The target, a RidA family protein from Sphingomonadales: MPITKINPDTLPDAGSLGYTQVVTSPPGTLIFCSGQVALDRDGTPVPEDLAEQSRIAAGNVKLALEAAGATPGDITAMRLYIVDLDPEKMAAVGSALPALFGGSAPAATAIGVTSLADPDYKVEIEVTAVVS

The starting binder, a nanobody (VHH): EVQLVESGGGLVQAGGSLRLSCAASGSKYLGLVVGWYRQAPGKQRVVVASILGRRITSYSNSVKGRFTISRDNAKNTVYLQMNSLKPEDTAVYYCWLQLMNGNEYWGQGTQVTVSS

A model of the two together, with the target as the first chain:
């Protein structure tokens, strides 16, 4: 059961920006993943580098989806939370996103925040998904 | 597919100015994050200036106060105004953009040479 990605002419062209304005799905199993940070199951220390944190967080998103029988292609919405967002930080986080998306991203939001739940975390990735 | 074309490079004396332009083809928008990188001979390609959305900018310490990045959404073009140029600014300058899915695109580069 595929999700449907819609970029209506009445909104700015999100497709040219690499994401989707509206995602719809037929009925199925709704999957809500907790936000993922750069903490792995082995207790590896959180790296200082934001691009490296982003790679770990994106990998954790994949692991969370696998636990629900889903893949990154099933993601309906993504939210990026980035501490003290600026252009270089957006670029660093963005460098990890091709691992999740082969084409356009789903519905997407990027948000700058003052802090996350631990000062070591610089990025958090939250997704929702649907499978039939 | 998005393609980026830089222009405005060339030879200039120290203290001079150049304005680089980067136009996107095949897209109405330049992307969410757009930037200029440079690569001096024998060195790594490094970020010089970047812009998130319309107005949130970042600059390397070596160019801060001398270079200004801007974008003109109506022309689908990003600019780098380079003032007070130094021989150390000699490099190939690359336009770069990143989309929300993380995909990135690079121009072919334009040479800037600053003579002392």
């Amino acid at each position: 059961m595929p999700i449907t990605k819609i970029n209506p002419d009445t909104l700015p062209d999100a497709g040219s920006l690499g994401y989707t304005q509206v995602v719809t799905s037929p009925p199925g199993t709704l999957i809500f993943c907790s936000g993922q940070v750069a903490l792995d199951r082995d207790g590896t220390p959180v790296p200082e580098d934001l691009a490296e944190q982003s790679r770990i967080a994106a990998g954790n998103v994949k692991l969370a989806l696998e636990a629900a029988g889903a893949t990154p292609g099933d993601i309906t919405a993504m939210r990026l939370y980035i501490v003290d967002l600026d252009p270089e930080k957006m670029a660093a986080v963005g460098s990890a996103l091709p691992a999740l998306f082969g084409g356009s991203a789903p519905a997407a939001t990027a948000i700058g925040v003052t802090s996350l739940a631990d000062p070591d975390y610089k990025v958090e990735i939250e997704v929702t998904a649907v499978v039939s | 597919e998005v393609q980026l074309v830089e222009s405005g490079g060339g030879l200039v004396q120290a203290g001079g100015s150049l304005r680089l332009s980067c136009a996107a083809s095949g897209s109405k928008y330049l992307g969410l994050v757009v930037g200029w990188y440079r690569q001096a001979p024998g060195k790594q390609r490094v970020v010089v200036a970047s812009i998130l959305g319309r107005r949130i900018t970042s600059y390397s310490n070596s160019v801060k106060g001398r270079f200004t990045i801007s974008r003109d959404n109506a022309k689908n073009t990003v600019y780098l105004q380079m003032n007070s140029l130094k021989p150390e600014d000699t490099a190939v300058y690359y336009c770069w953009l990143q989309l929300m899915n993380g995909n990135e695109y690079w121009g072919q580069g334009t040479q800037v040479t600053v003579s002392s």

The site includes the target's L17, G18 and Y19, a helical stretch from P87 to P98, and the loop that runs on to A105. The binder's CDR2 lies against the start of that stretch, CDR1 touches L17, P87 and M90, and CDR3 spans from A91 to L17 and G18. Residues are numbered sequentially along each chain, without an antibody numbering scheme. All structures and binding outcomes here are computer predictions, not measurements.

## Candidate 1: G102E

G102E is predicted to weaken affinity greatly. The binder's G102, in CDR3, only grazes the target's G94, L97 and P98, and with glutamate the model finds no reliable placement for the binder. There may be no room for a charged side chain here, or the loop may need glycine's flexibility.

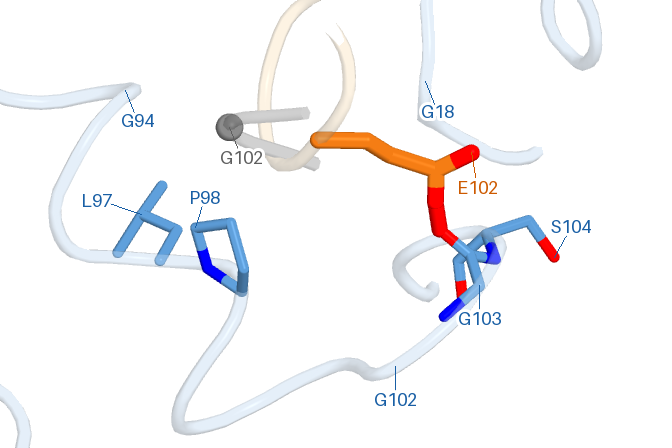
G102E near the target's G94, L97 and P98, with the old residue gray, the new one orange and target residues blue. Here and below, any dashes link polar atoms that lie close in one sampled model; some don't hold up in repeat predictions, and the text doesn't count them.

## Candidate 2: I56M

The I56M variant is expected to bind more strongly than the starting design. In CDR2, isoleucine touches only the target's P87, whereas methionine also reaches D86. A longer, unbranched side chain probably follows this surface more closely. The edit is carried forward.

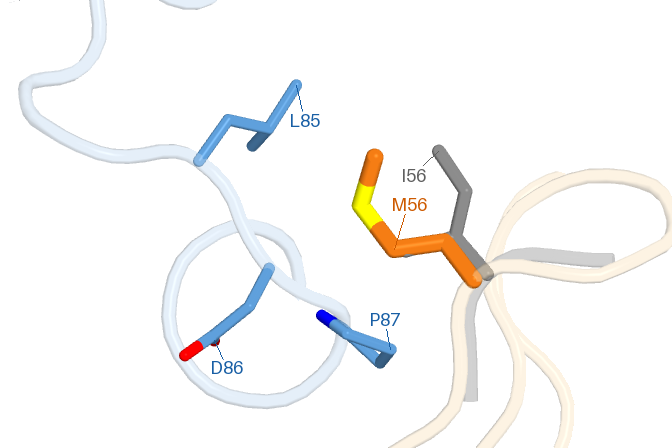
I56M beside the target's L85, D86 and P87.

## Candidate 3: Q98T

Q98T is likely detrimental to binding, relative to the best design so far. The CDR3 glutamine hydrogen-bonds to the backbone of the target's A91 and rests against A91 and G94. Threonine, apparently too short to reach the helix, keeps no lasting contact. The binder's Y29 also loses touch with the target's P12.

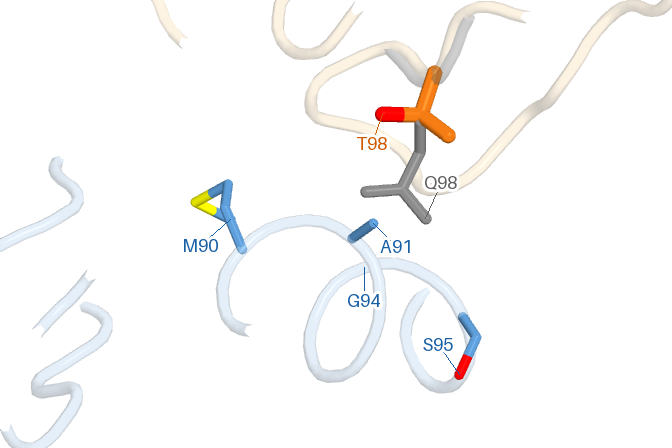
Q98T facing the target's A91 and G94.

## Candidate 4: L99P + N101D

With L99P + N101D in CDR3, modelled binding drops. Proline keeps leucine's contact with the target's L17 but gives up G18. Aspartate retains the backbone hydrogen bond to G18, but loses asparagine's packing there and its bond to the target's G103 backbone. Either edit could be responsible.

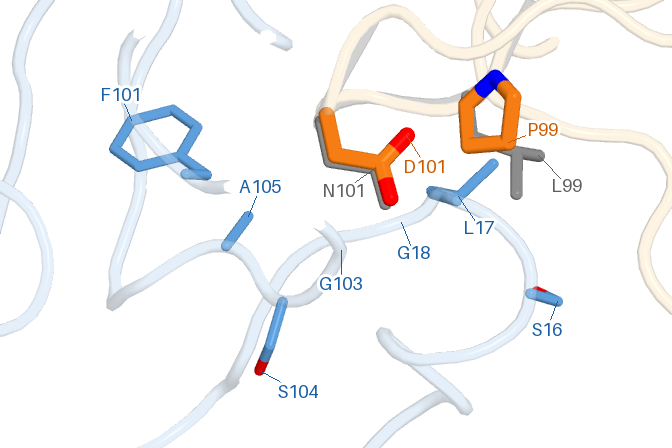
L99P + N101D near the target's L17, G18 and G103.

## Candidate 5: S58K

S58K brings a predicted gain in affinity. Serine at this CDR2 position touches the target's P87 and E88. Lysine keeps those contacts and adds salt bridges to D86 and E88, placing a positive charge against an acidic patch. That pairing plausibly outweighs the loss of contact between the binder's Y29 and the target's P12. K58 joins M56 in the best design so far.

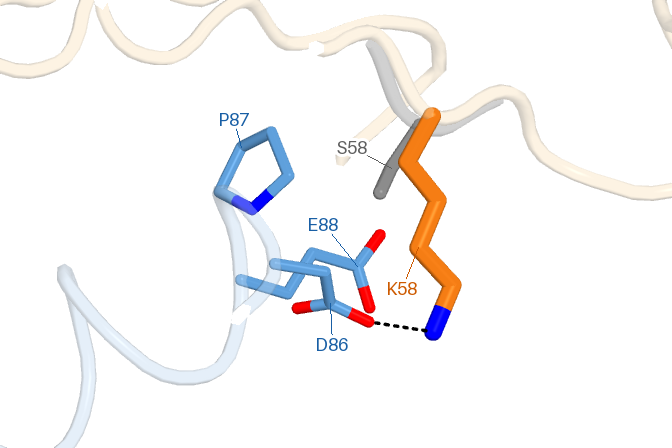
S58K at the target's D86, P87 and E88.

## Candidate 6: N101F

N101F weakens predicted affinity. The ring touches a broad, mostly nonpolar set of target residues: G18, Y19, M78, L97, F101, A105 and A108. However, asparagine's hydrogen bonds with the target's backbone at G18 and G103 disappear. The wider contact does not seem to compensate, perhaps because the ring's bulk disturbs how CDR3 sits.

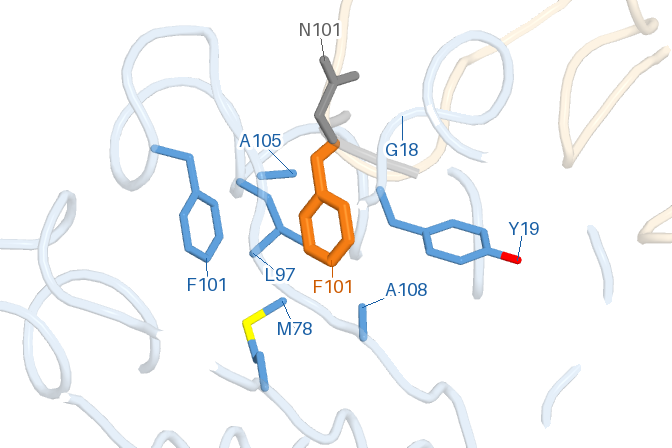
N101F among the target's Y19, M78, L97 and F101.

## Candidate 7: M56L + K58S

The M56L + K58S variant is modelled as binding less strongly than the best design so far. Leucine touches the target's D86 and P87 just as methionine does, while serine gives up the salt bridges to D86 and E88. Losing the charge is the likelier cause, given candidate 5, although leucine may contribute.

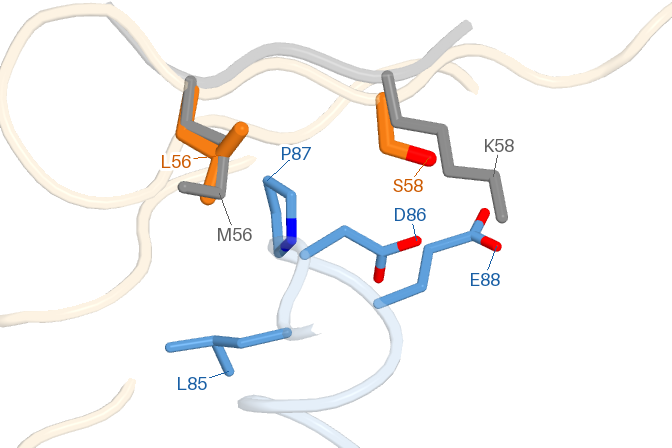
M56L + K58S beside the target's D86, P87 and E88.

## Candidate 8: N101Y

N101Y is likely to be highly detrimental to binding. Like phenylalanine, tyrosine forfeits the hydrogen bonds to the target's G18 and G103 while reaching Y19, M78, L97, A105 and A108. It also meets L80, and the binder's L99 loses contact with the target's G18. Extra bulk and a hydroxyl in nonpolar surroundings could explain the larger penalty.

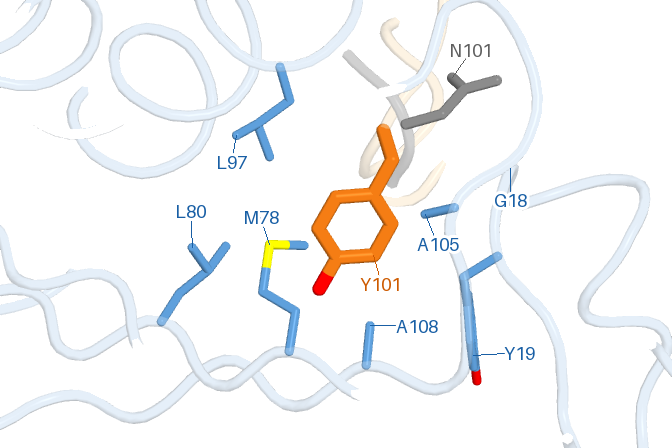
N101Y among the target's Y19, M78, L80 and L97.

## Candidate 9: Q98K

With Q98K, computed binding falls sharply. Lysine preserves glutamine's hydrogen bond to the target's A91 backbone and its contacts with A91 and G94. The binder's Y29, M56 and M100 even gain contacts, so the contacts do not explain the loss. One possibility is the cost of burying a charge against an uncharged part of the helix.

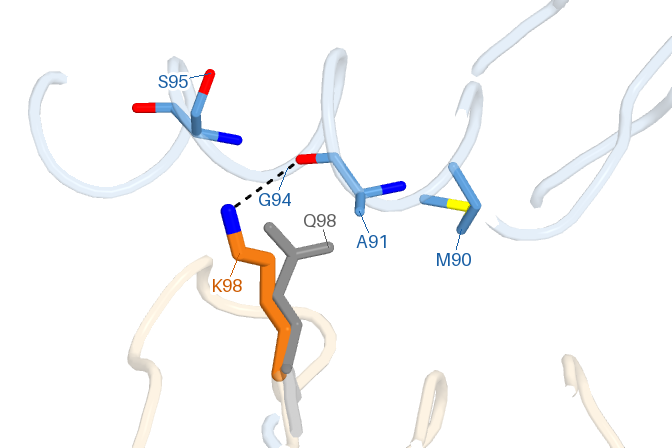
Q98K facing the target's A91 and G94.

## Candidate 10: L99R + M100L

L99R + M100L carries a predicted loss of affinity. Arginine keeps contact with the target's L17 and G18 and adds S16, hydrogen-bonding to its backbone. Leucine at 100 keeps the backbone bond to L17 and touches Y19 and A108, but lacks methionine's reach to A110. Elsewhere, the binder's Y29 and N101 gain contacts. Shallower packing or the new charge may outweigh these gains, but the edits cannot be separated.

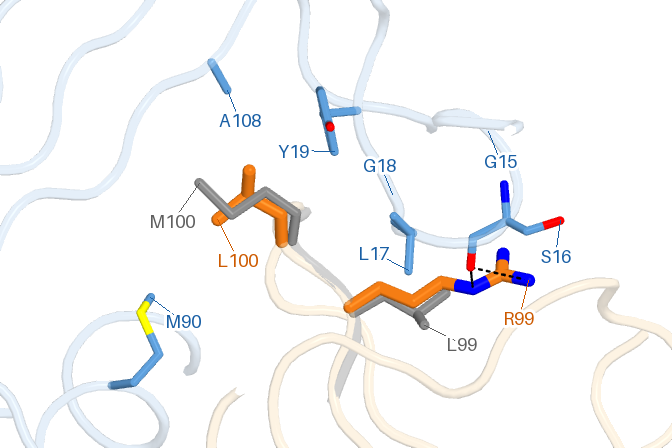
L99R + M100L near the target's S16, L17, Y19 and A108.

## Candidate 11: G31I

G31I is expected to weaken affinity. At this CDR1 position, isoleucine merely brushes the target's L17, as glycine does. The binder's N101 gains contact with the target's G103, while its Y29 loses D13. The added side chain finds little to grip and may restrict a backbone shape that glycine allows.

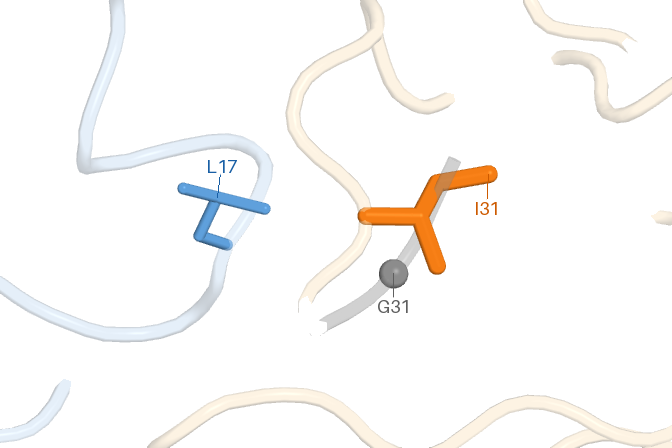
G31I next to the target's L17.

## Candidate 12: K58R

The K58R variant is predicted to bind less strongly than the best design so far. Arginine forms salt bridges with the target's D86 and E88 and touches P87 and E88, as lysine does. The contacts leave the difference unexplained, though they suggest that the shape of the charged group matters too.

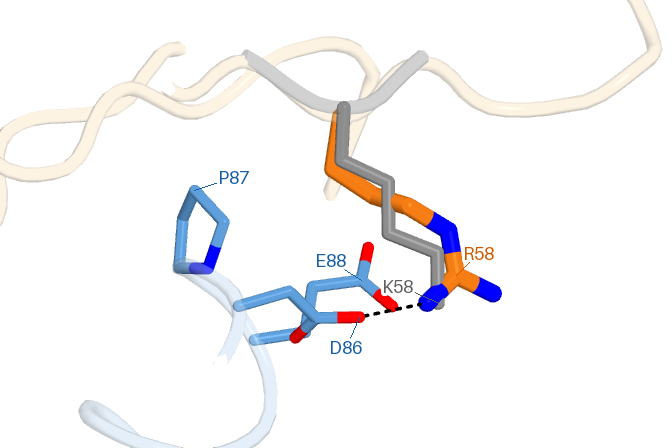
K58R at the target's D86, P87 and E88.

## Candidate 13: L52V + W96R

L52V + W96R is likely very detrimental to binding. In CDR2, the shorter valine keeps the target's P87 and M90 but loses L85. In CDR3, arginine scarcely meets A91, against which tryptophan rests. The binder's V33 also loses P87, although its S50, K58 and M100 gain contacts. Both edits reduce nonpolar packing, so either or both may account for the drop.

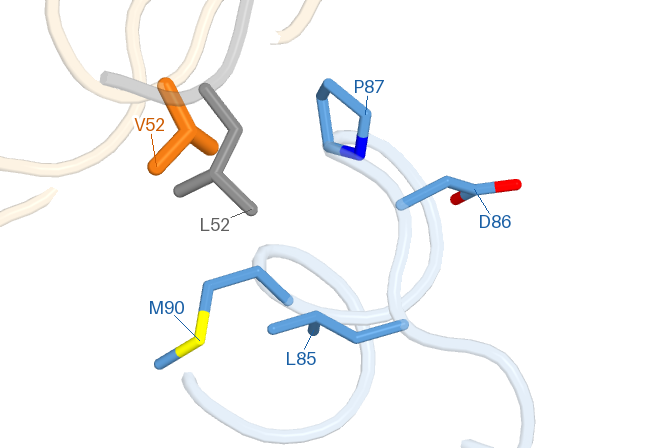
L52V beside the target's L85, P87 and M90.

## Candidate 14: L30I + N101T

With L30I + N101T, modelled binding rises. In CDR1, leucine hardly touches the target's L17, whereas isoleucine settles against S16 and L17. The backbones of the binder's I30 and G31 now hydrogen-bond with the backbone of S16, and its Y29 shifts from D13 to S16. The binder's M56 also gains the target's L85.

Threonine gives up asparagine's bonds to G18 and G103 and instead lies against the target's F101, S104 and A105. Those bonds are therefore dispensable in this combination, which points to bulk as part of the trouble with the aromatic rings. Neither edit can be credited alone, and both are carried forward.

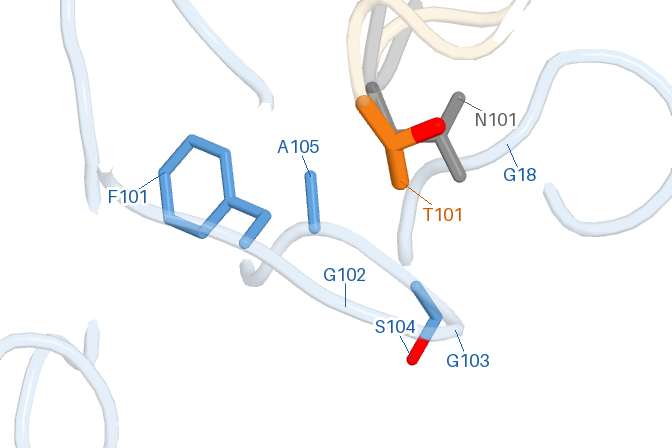
N101T near the target's F101, S104 and A105.

## Candidate 15: I51V + L52M

I51V + L52M is predicted to leave affinity about unchanged. Position 51 in CDR2 only skims the target's P87 with either side chain, and methionine at 52 reproduces leucine's contacts with L85, P87 and M90. The binder's K58 loses some packing against D86. These conservative edits seem tolerated together, but are not kept.

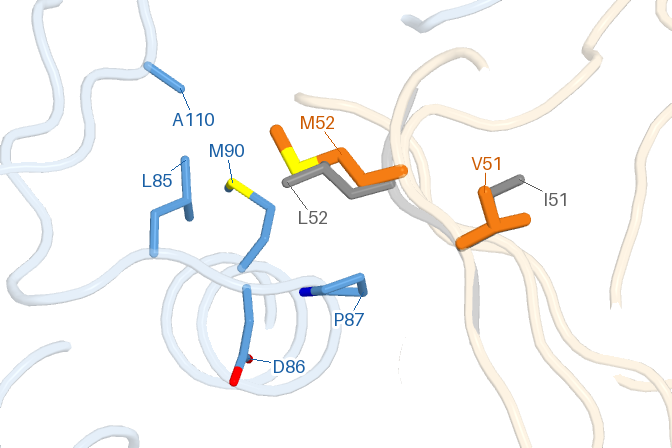
I51V + L52M near the target's L85, P87 and M90.

## Candidate 16: S50Q

S50Q greatly weakens predicted affinity. The CDR2 serine makes only glancing contact with the target's P87 and E88, yet with glutamine the model yields no trustworthy complex. With no contacts to compare, crowding by the longer side chain is only a plausible explanation.

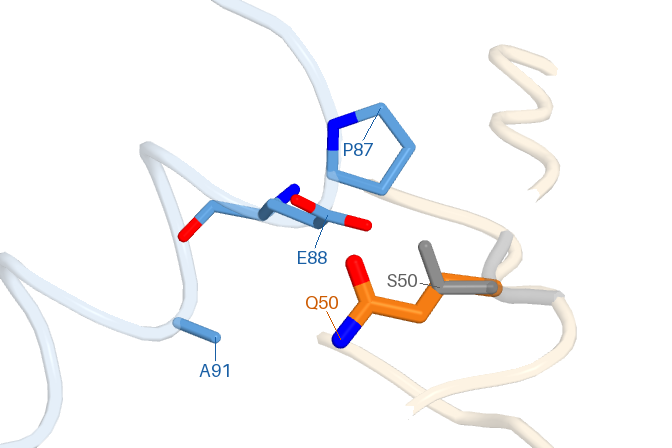
S50Q laid onto the earlier design's pose, near the target's P87, E88 and A91.

## The resulting design

The best design overall is candidate 14, which carries L30I + I56M + S58K + N101T. It is predicted to bind far more strongly than the starting design, with a confidently modelled interface.

Its sequence: EVQLVESGGGLVQAGGSLRLSCAASGSKYIGLVVGWYRQAPGKQRVVVASILGRRMTKYSNSVKGRFTISRDNAKNTVYLQMNSLKPEDTAVYYCWLQLMTGNEYWGQGTQVTVSS

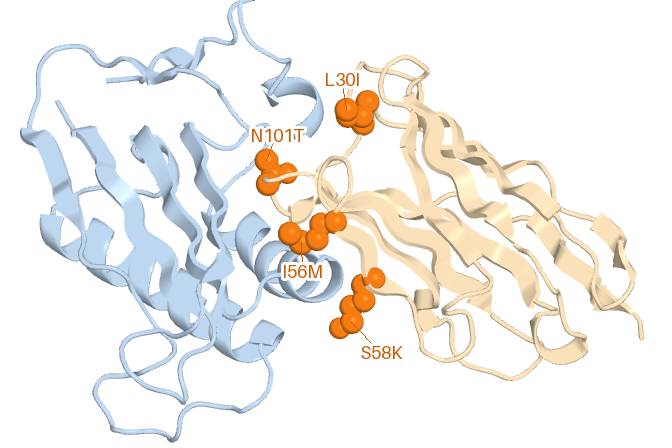
The final complex, with the target pale blue, the binder pale orange and the side chains that differ from the start as orange spheres.

## What this target wants

Around the target's L85, P87 and M90, the predictions favor nonpolar cover from the binder's L32, V33, L52 and M56. Methionine is preferred to isoleucine at 56 and appears acceptable at 52. For the acidic D86 and E88, they favor lysine at 58 over both serine and arginine.

Along the target's A91 and G94, they favor keeping W96 and Q98. Position 98 seems to need a neutral hydrogen-bonding side chain long enough to reach the helix. At S16 and L17, the favored design makes backbone hydrogen bonds through I30, G31 and M100, with nonpolar packing from I30, L99 and M100. Its compact T101, introduced together with I30, meets the target's F101, S104 and A105, while its N103 bonds to the target's G102 backbone.

The predictions argue against aromatic rings at binder position 101, threonine or lysine at 98, and the larger side chains tried at G31, S50 and G102. They also disfavor the paired edits that remove L99 or W96. A position that hardly touches this target may still have no room to spare, and added contacts alone do not ensure stronger predicted binding.